# A nanobody against the bacteriophage T5 Orf172 DNA-binding domain-containing protein

The bacterial target protein: MLFEIKGICQNCAENVNVLVHNGDPISQCPSCNEDPFEVERIAGVVYVVKNKNQVGVKIGQTAKTVEERIKQLSSTGVAGKFEVVAIFPSTNPKKDEKRAHEKLLNKKLEKEHFDLEPVEAALKVYRVFNKRIMPIFYDDDIKERFYLELEKAKIEMQLKLKGKKV

The starting nanobody (VHH): EVQLVESGGGVVQPGGSLRLSCAASGFTFSSNNLYWYRQAAGIERELIARIRTDGSTSYVDSVKGRFTISRDNSENTMYLQMNSLRAEDTGLYYCAAKPDTDSSEEPKMYWGQGTLVTVSS

A model of the two together, with the target as the first chain:
Amino acid sequence: MLFEIKGICQNCAENVNVLVHNGDPISQCPSCNEDPFEVERIAGVVYVVKNKNQVGVKIGQTAKTVEERIKQLSSTGVAGKFEVVAIFPSTNPKKDEKRAHEKLLNKKLEKEHFDLEPVEAALKVYRVFNKRIMPIFYDDDIKERFYLELEKAKIEMQLKLKGKKV
Amino acid sequence: EVQLVESGGGVVQPGGSLRLSCAASGFTFSSNNLYWYRQAAGIERELIARIRTDGSTSYVDSVKGRFTISRDNSENTMYLQMNSLRAEDTGLYYCAAKPDTDSSEEPKMYWGQGTLVTVSS
Repeated sequence: MLFEIKGICQNCAENVNVLVHNGDPISQCPSCNEDPFEVERIAGVVYVVKNKNQVGVKIGQTAKTVEERIKQLSSTGVAGKFEVVAIFPSTNPKKDEKRAHEKLLNKKLEKEHFDLEPVEAALKVYRVFNKRIMPIFYDDDIKERFYLELEKAKIEMQLKLKGKKV
Repeated sequence: EVQLVESGGGVVQPGGSLRLSCAASGFTFSSNNLYWYRQAAGIERELIARIRTDGSTSYVDSVKGRFTISRDNSENTMYLQMNSLRAEDTGLYYCAAKPDTDSSEEPKMYWGQGTLVTVSS
């Protein structure tokens, strides 16, 4: 698939349009003949998925596509299909998954499943990553609820800090 | 000594009802999240219903609308009301408890020994 990215060259500051084919830039800045953007492939994701036949959510990682991983998970002996709640792009998905699992042991059920509701899980994983990794949502309702809960938490924290200031 | 003892299992016809009980002792019942698991022959046990310390519940879709989990903290007892039973509901039913804590350390899960439910005509 071919598409075009419009932006400002990071080398010469001129406006550029860069052609991208299957995720790879195939053109350079016409003004300076350098690569106009630094492109880095993400090593993988930490995912939050749910299954209607299981309580809670599964939190895992993959270096494959999310679609391939969900197909693999859904083809096991587990009844039903997994649906994506959120993904967190990661330069080290194994390390980030381990961090999330360690910080959420109090919610662990069995294996890699956690007693968390979908939006609750996305919020907790976001906080485990110190709010550095913005989640990507496949469902607009979950996305909207996540940002509403995040904003409510910010307001509650601001009220606490105002109450503590003399 | 922590004990979880299930009761109320038995043989029932399709469409029938059973009420399972889980009597607990040896820990602070009201500070624990509570769980019902079931295990059909030849498969791993599966979590089917959970009730938190605040009373909030969650169910797998296959039992939603038919099963109701509840807790009575004054009697240290959890219940599973099972209505509209199906052949697929046959199996061993286990209760489990896990402390509701803010610590990131993994709390111990306590298990009962199970009660058998057979749905058969």

Numbering runs sequentially along each chain and follows no antibody scheme. All structures and binding outcomes here were predicted by computer, and none was measured.

The site combined target loops around K52 to V55 and K108 to D115 with helical residues L105 to K107 and E120. It offered both charges, along with hydrophobic side chains such as V55, L105 and L109. The starting binder met it with all three complementarity-determining regions (CDRs) and part of its framework. Each mutant was made from, and compared with, the best design so far, called the incumbent.

## 1. R52F and E105D

The R52F, E105D mutant was predicted to bind far less strongly than the starting design. In CDR2, R52 had formed salt bridges with target D115 and E120 and a hydrogen bond to the D115 backbone, none of which a phenylalanine side chain can make. E105, in CDR3, had only grazed target L105 and N106. The arginine was therefore the likelier loss, but the edits came together and the mutant had no reliable pose.

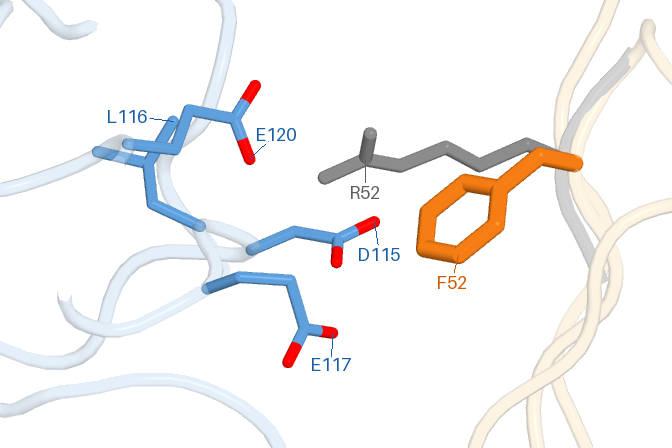
Binder edit R52F, laid onto the earlier pose, with the old side chain gray, the new one orange and target D115, L116, E117 and E120 blue. Dashes in these pictures mark polar contacts in a single prediction; the text goes by what most predictions agree on, which may be fewer bonds.

## 2. T101Y

With T101Y on the binder, predicted binding went up sharply, and this mutant became the incumbent. In CDR3, T101 had made a backbone hydrogen bond to target N106, which the tyrosine only brushed.

Elsewhere, binder Y35 and E46 gained packing on target D115 and Q54 respectively, and binder L47 traded packing on target L109 for a backbone hydrogen bond with target V55. Binder D61 lost its contacts with target K52. The benefit may have come from this reseating, since the tyrosine's own contact did not explain it.

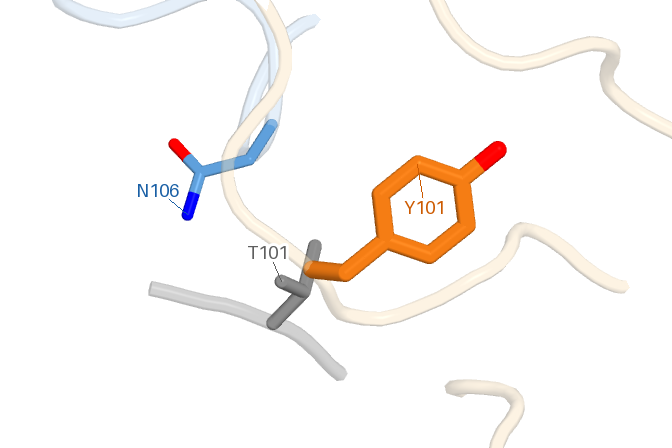
Binder edit T101Y beside target N106.

## 3. S58A and S104G

For S58A with S104G, the direction of predicted binding was upward, and both edits joined T101Y in the incumbent. In CDR2, S58 had hydrogen-bonded to target E117, whereas alanine lightly touched target V55. CDR3 position 104 skimmed target L105 before and after.

The binder also lost the Y35 hydrogen bond to target D115 and the salt bridges from R50 to target E117 and from R52 to target E120. These contacts did not account for the gain, and neither edit could be credited alone.

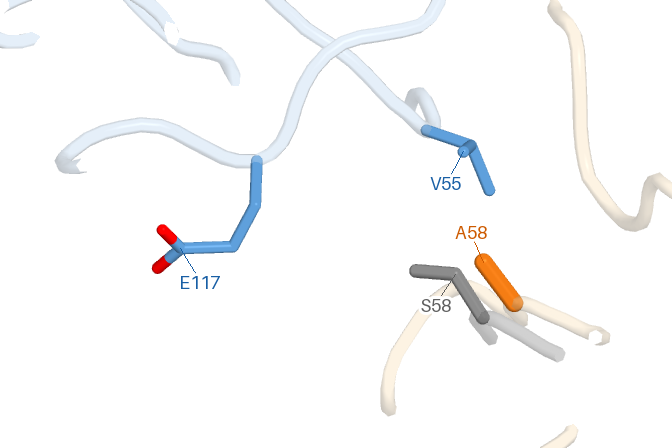
Binder edit S58A with target V55 and E117.

## 4. R52W

Were R52W adopted, the target would be expected to be held far more weakly. Binder R52 had kept its salt bridge and backbone hydrogen bond with target D115, despite lying near the like charge of target K107. The tryptophan mutant could not be placed with confidence, plausibly because a bulky neutral ring cannot pair with aspartate as arginine does.

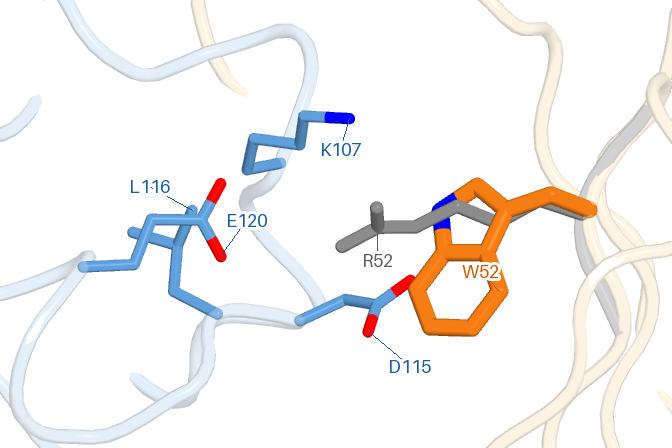
Binder edit R52W, laid onto the earlier pose, with target K107, D115, L116 and E120.

## 5. E106F

Predicted affinity for the E106F mutant fell steeply. In CDR3, E106 had packed against target L105 and K108 and formed a salt bridge with that lysine. Phenylalanine kept no stable contact, and binder Y35 lost its packing on target D115. Added hydrophobic surface apparently could not replace the charge pair.

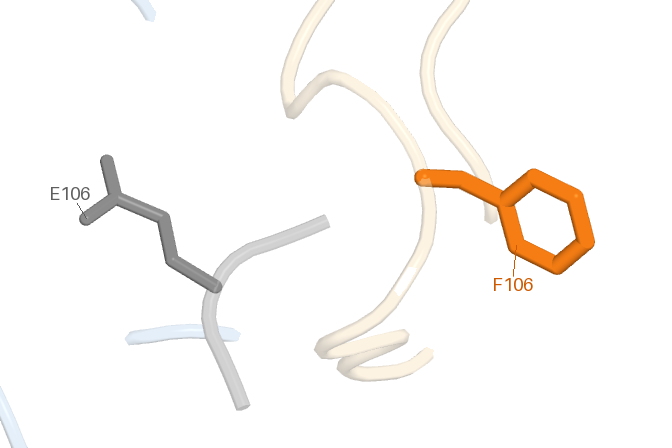
Binder edit E106F, with the old binder laid onto the new pose.

## 6. R52S and M109F

The R52S, M109F mutant was modelled as a far weaker binder than the incumbent, and its placement was uncertain. Serine is too short to reproduce the arginine's bonds to target D115 and carries no charge. In CDR3, M109 had rested against target L109, where a rigid ring might fit differently. Either edit could have contributed.

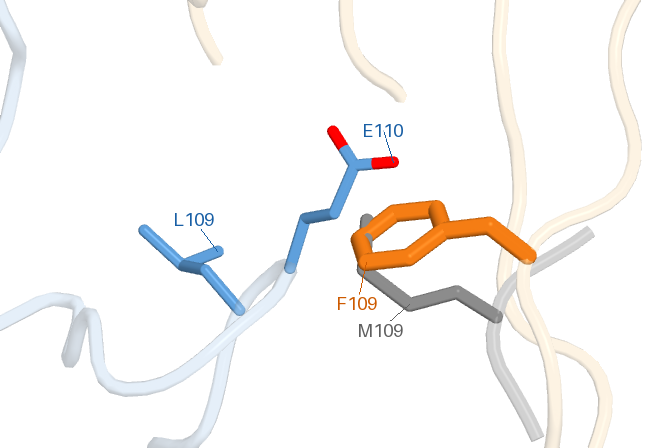
Binder edit M109F with target L109 and E110.

## 7. D102Q and E106Q

The D102Q, E106Q mutant was predicted to bind far less strongly than the incumbent, and no dependable pose emerged. Each edit removed a negative charge from CDR3. D102 had scarcely met target N106, while E106 had paired with target K108. Glutamine keeps roughly the shape of glutamate but cannot form a salt bridge, which suggested a role for charge without isolating it.

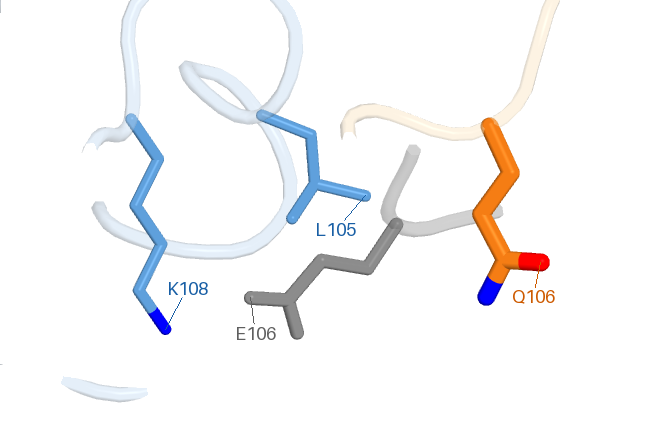
Binder edit E106Q, laid onto the earlier pose, with target L105 and K108.

## 8. E106V

With E106V on the binder, computed binding was far down against the incumbent. Valine still packed against target L105 but lost both the packing and the salt bridge with target K108. Binder R50 and R52 regained their bridges to target E117 and E120, yet this did not compensate. Together with E106F, the result pointed to target K108 as the glutamate's important partner.

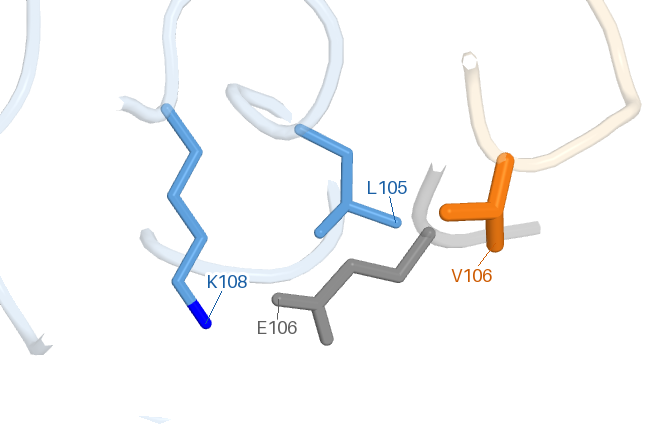
Binder edit E106V with target L105 and K108.

## 9. Y35R

For Y35R, the direction of predicted binding was steeply downward. In CDR1, Y35 had lain against target L109 and D115. Arginine might in principle pair with that aspartate, but the mutant had no trustworthy pose. Loss of the ring's packing, or extra positive charge near binder R50 and R52, could have been responsible.

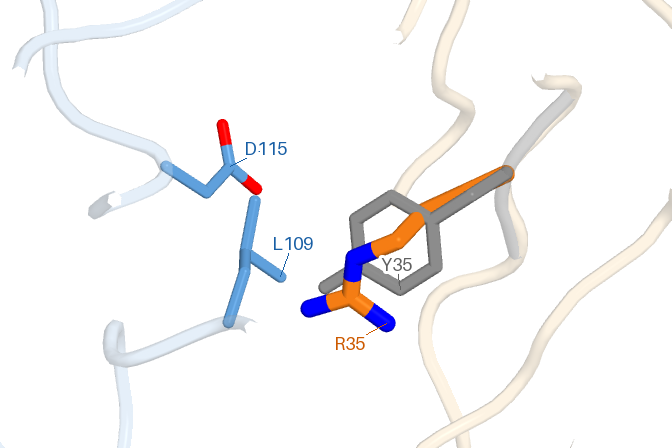
Binder edit Y35R, laid onto the earlier pose, with target L109 and D115.

## 10. R50K

Were R50K adopted, the predicted hold on the target would be far weaker. In CDR2, R50 had packed against target D115 and formed a salt bridge with it. Lysine preserved the charge, yet the binding geometry became uncertain. The flat guanidinium group of arginine, with its several hydrogen-bond donors, probably suited this carboxylate better than a single amine.

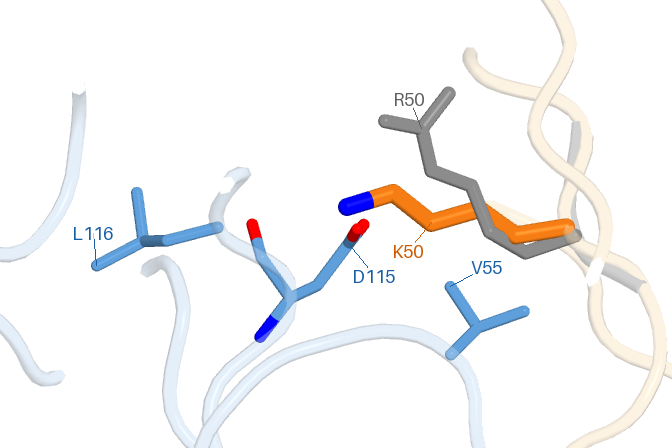
Binder edit R50K, laid onto the earlier pose, with target V55, D115 and L116.

## 11. K98Q

Predicted affinity for the K98Q mutant dropped greatly. In CDR3, K98 had hydrogen-bonded to the backbone of target L105 and K108 and packed along K108. The mutant could not be positioned reliably. Being shorter and neutral, glutamine may have been unable to engage both backbone carbonyls.

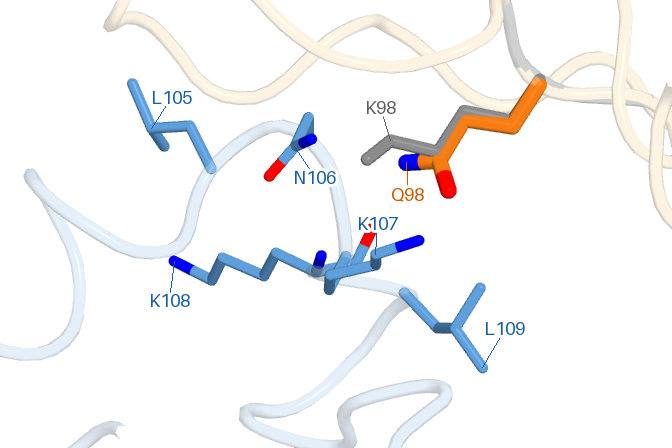
Binder edit K98Q, laid onto the earlier pose, with target L105 through L109.

## 12. Y35F and E106R

The Y35F, E106R mutant was computed to be a much weaker binder than the incumbent, with no well-defined pose. Phenylalanine retained the ring that had met target L109 and D115, removing only the hydroxyl. E106R reversed the charge facing target K108. Repulsion there was the readier explanation, but the value of the hydroxyl remained unresolved.

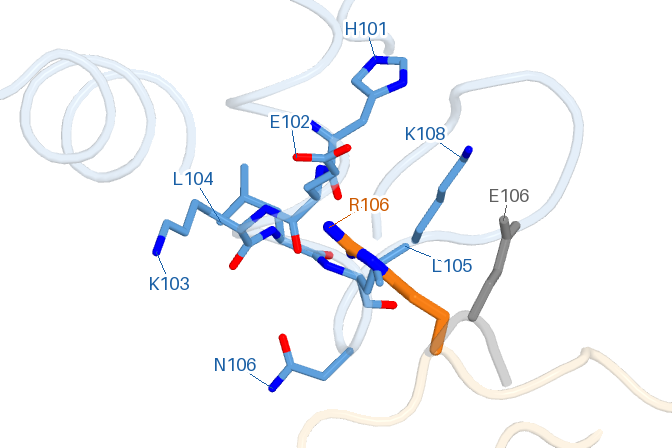
Binder edit E106R, laid onto the earlier pose, with target residues including L105, N106 and K108.

## 13. D102G

The D102G mutant was predicted to bind much less strongly than the incumbent and lacked a convincing pose. Binder D102 had made only glancing contact with target N106, so the contacts did not explain the loss. Glycine may have loosened CDR3, or the negative charge may have helped near this lysine-rich stretch of the target.

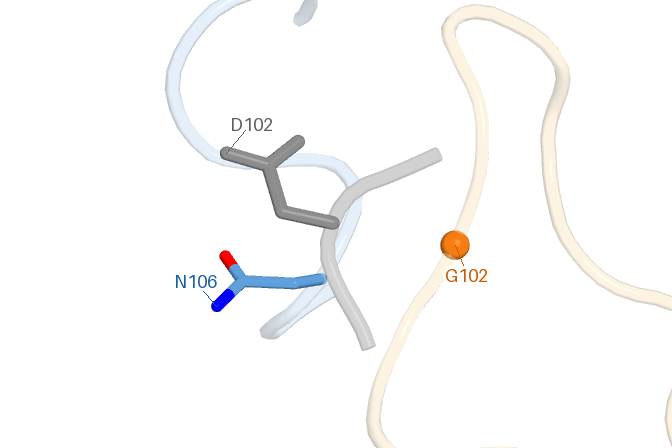
Binder edit D102G beside target N106.

## 14. K98P

With K98P on the binder, modelled binding went down sharply. The lysine's hydrogen bonds to the backbone of target L105 and K108 disappeared, and proline made no lasting contact. The pose shifted, removing binder Y35 packing on target D115, binder E46 packing on target Q54, and the hydrogen bond from binder R52 to the target D115 backbone. As with K98Q, losing the amine probably mattered, and proline may also have distorted the loop.

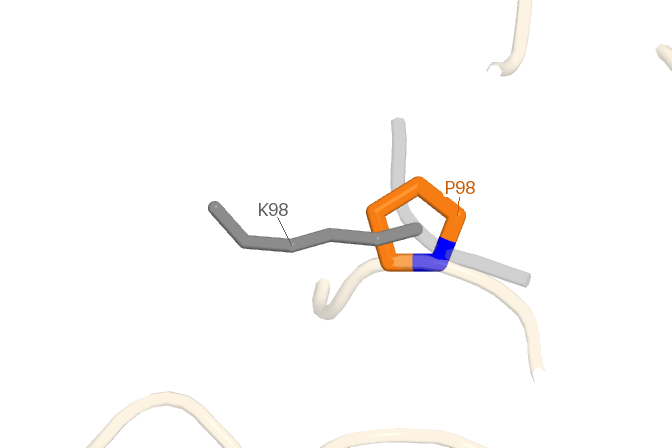
Binder edit K98P, with the old binder laid onto the new pose.

## 15. Y35T and Y101F

For Y35T with Y101F, expected binding moved far downward, and the pose was doubtful. Threonine offered much less surface than the ring that had covered target L109 and D115. Y101F removed a hydroxyl from a residue that only brushed target N106. Position 101 had already mattered despite little contact, so neither edit could be cleared.

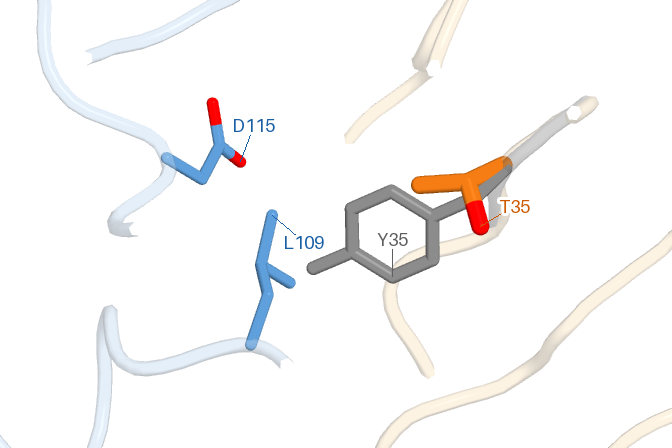
Binder edit Y35T, laid onto the earlier pose, with target L109 and D115.

## 16. R52K

Were R52K adopted, the target would be held far more weakly, according to the prediction. No secure pose was found. Lysine kept the positive charge near target K107 but presumably could not reproduce the arginine's simultaneous grip on the side chain and backbone of target D115. As at binder position 50, charge alone seemed insufficient.

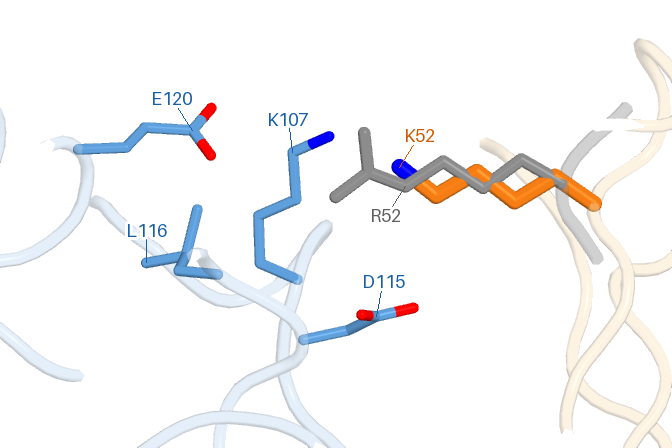
Binder edit R52K with target K107, D115, L116 and E120.

## 17. R50W and E106L

Predicted affinity for the R50W, E106L mutant fell a long way, and its placement was unreliable. The edits put hydrophobic side chains where R50 had bridged to target D115 and E106 to target K108. The loss agreed with the single edits at both positions, although the share of each was unknown.

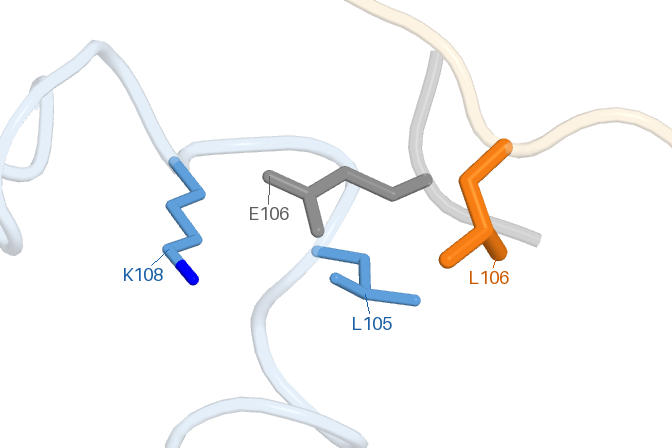
Binder edit E106L, laid onto the earlier pose, with target L105 and K108.

## The final design and what the target wants

The best design was mutant 3, which carried S58A, T101Y and S104G. It had a confidently modelled interface and was predicted to bind far more strongly than the start.

Its sequence: EVQLVESGGGVVQPGGSLRLSCAASGFTFSSNNLYWYRQAAGIERELIARIRTDGSTAYVDSVKGRFTISRDNSENTMYLQMNSLRAEDTGLYYCAAKPDYDSGEEPKMYWGQGTLVTVSS

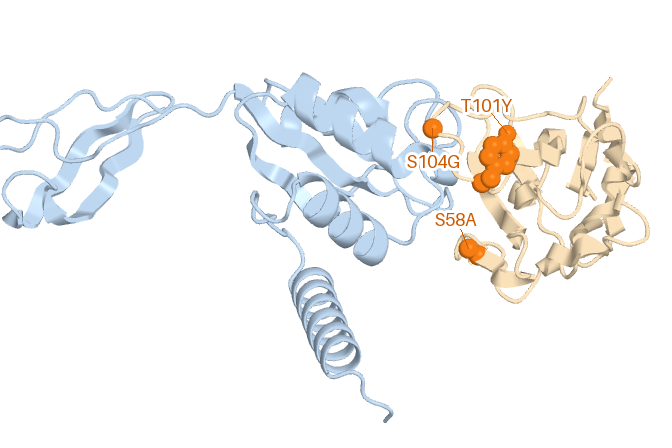
The final complex, with the target pale blue, the binder pale orange and the side chains that differ from the start as orange spheres.

The predictions favored specific polar partners at two places. Target D115 was best served by arginines at binder positions 50 and 52, with the ring of binder Y35 lying against both D115 and target L109. Around target L105 and K108, they favored a lysine at binder position 98 to bond with the backbone and a glutamate at binder position 106 to pair with K108.

Further contacts widened the interface, though no single edit tested them. Binder M109 packed against target L109. In the framework, E44 and R45 formed salt bridges with target K111 and E110 respectively, and W111 lay against target E110. Binder I43 and E44 met target G77, while binder E46, L47 and V60 covered target N53 to V55.

At the binder's lightly contacting positions, the predictions favored tyrosine at 101, aspartate at 102, and alanine at 58 together with glycine at 104. They argued against hydrophobic replacements for the charged interface residues, lysine in place of either CDR2 arginine, glutamine or proline at 98, arginine at 35 and glycine at 102.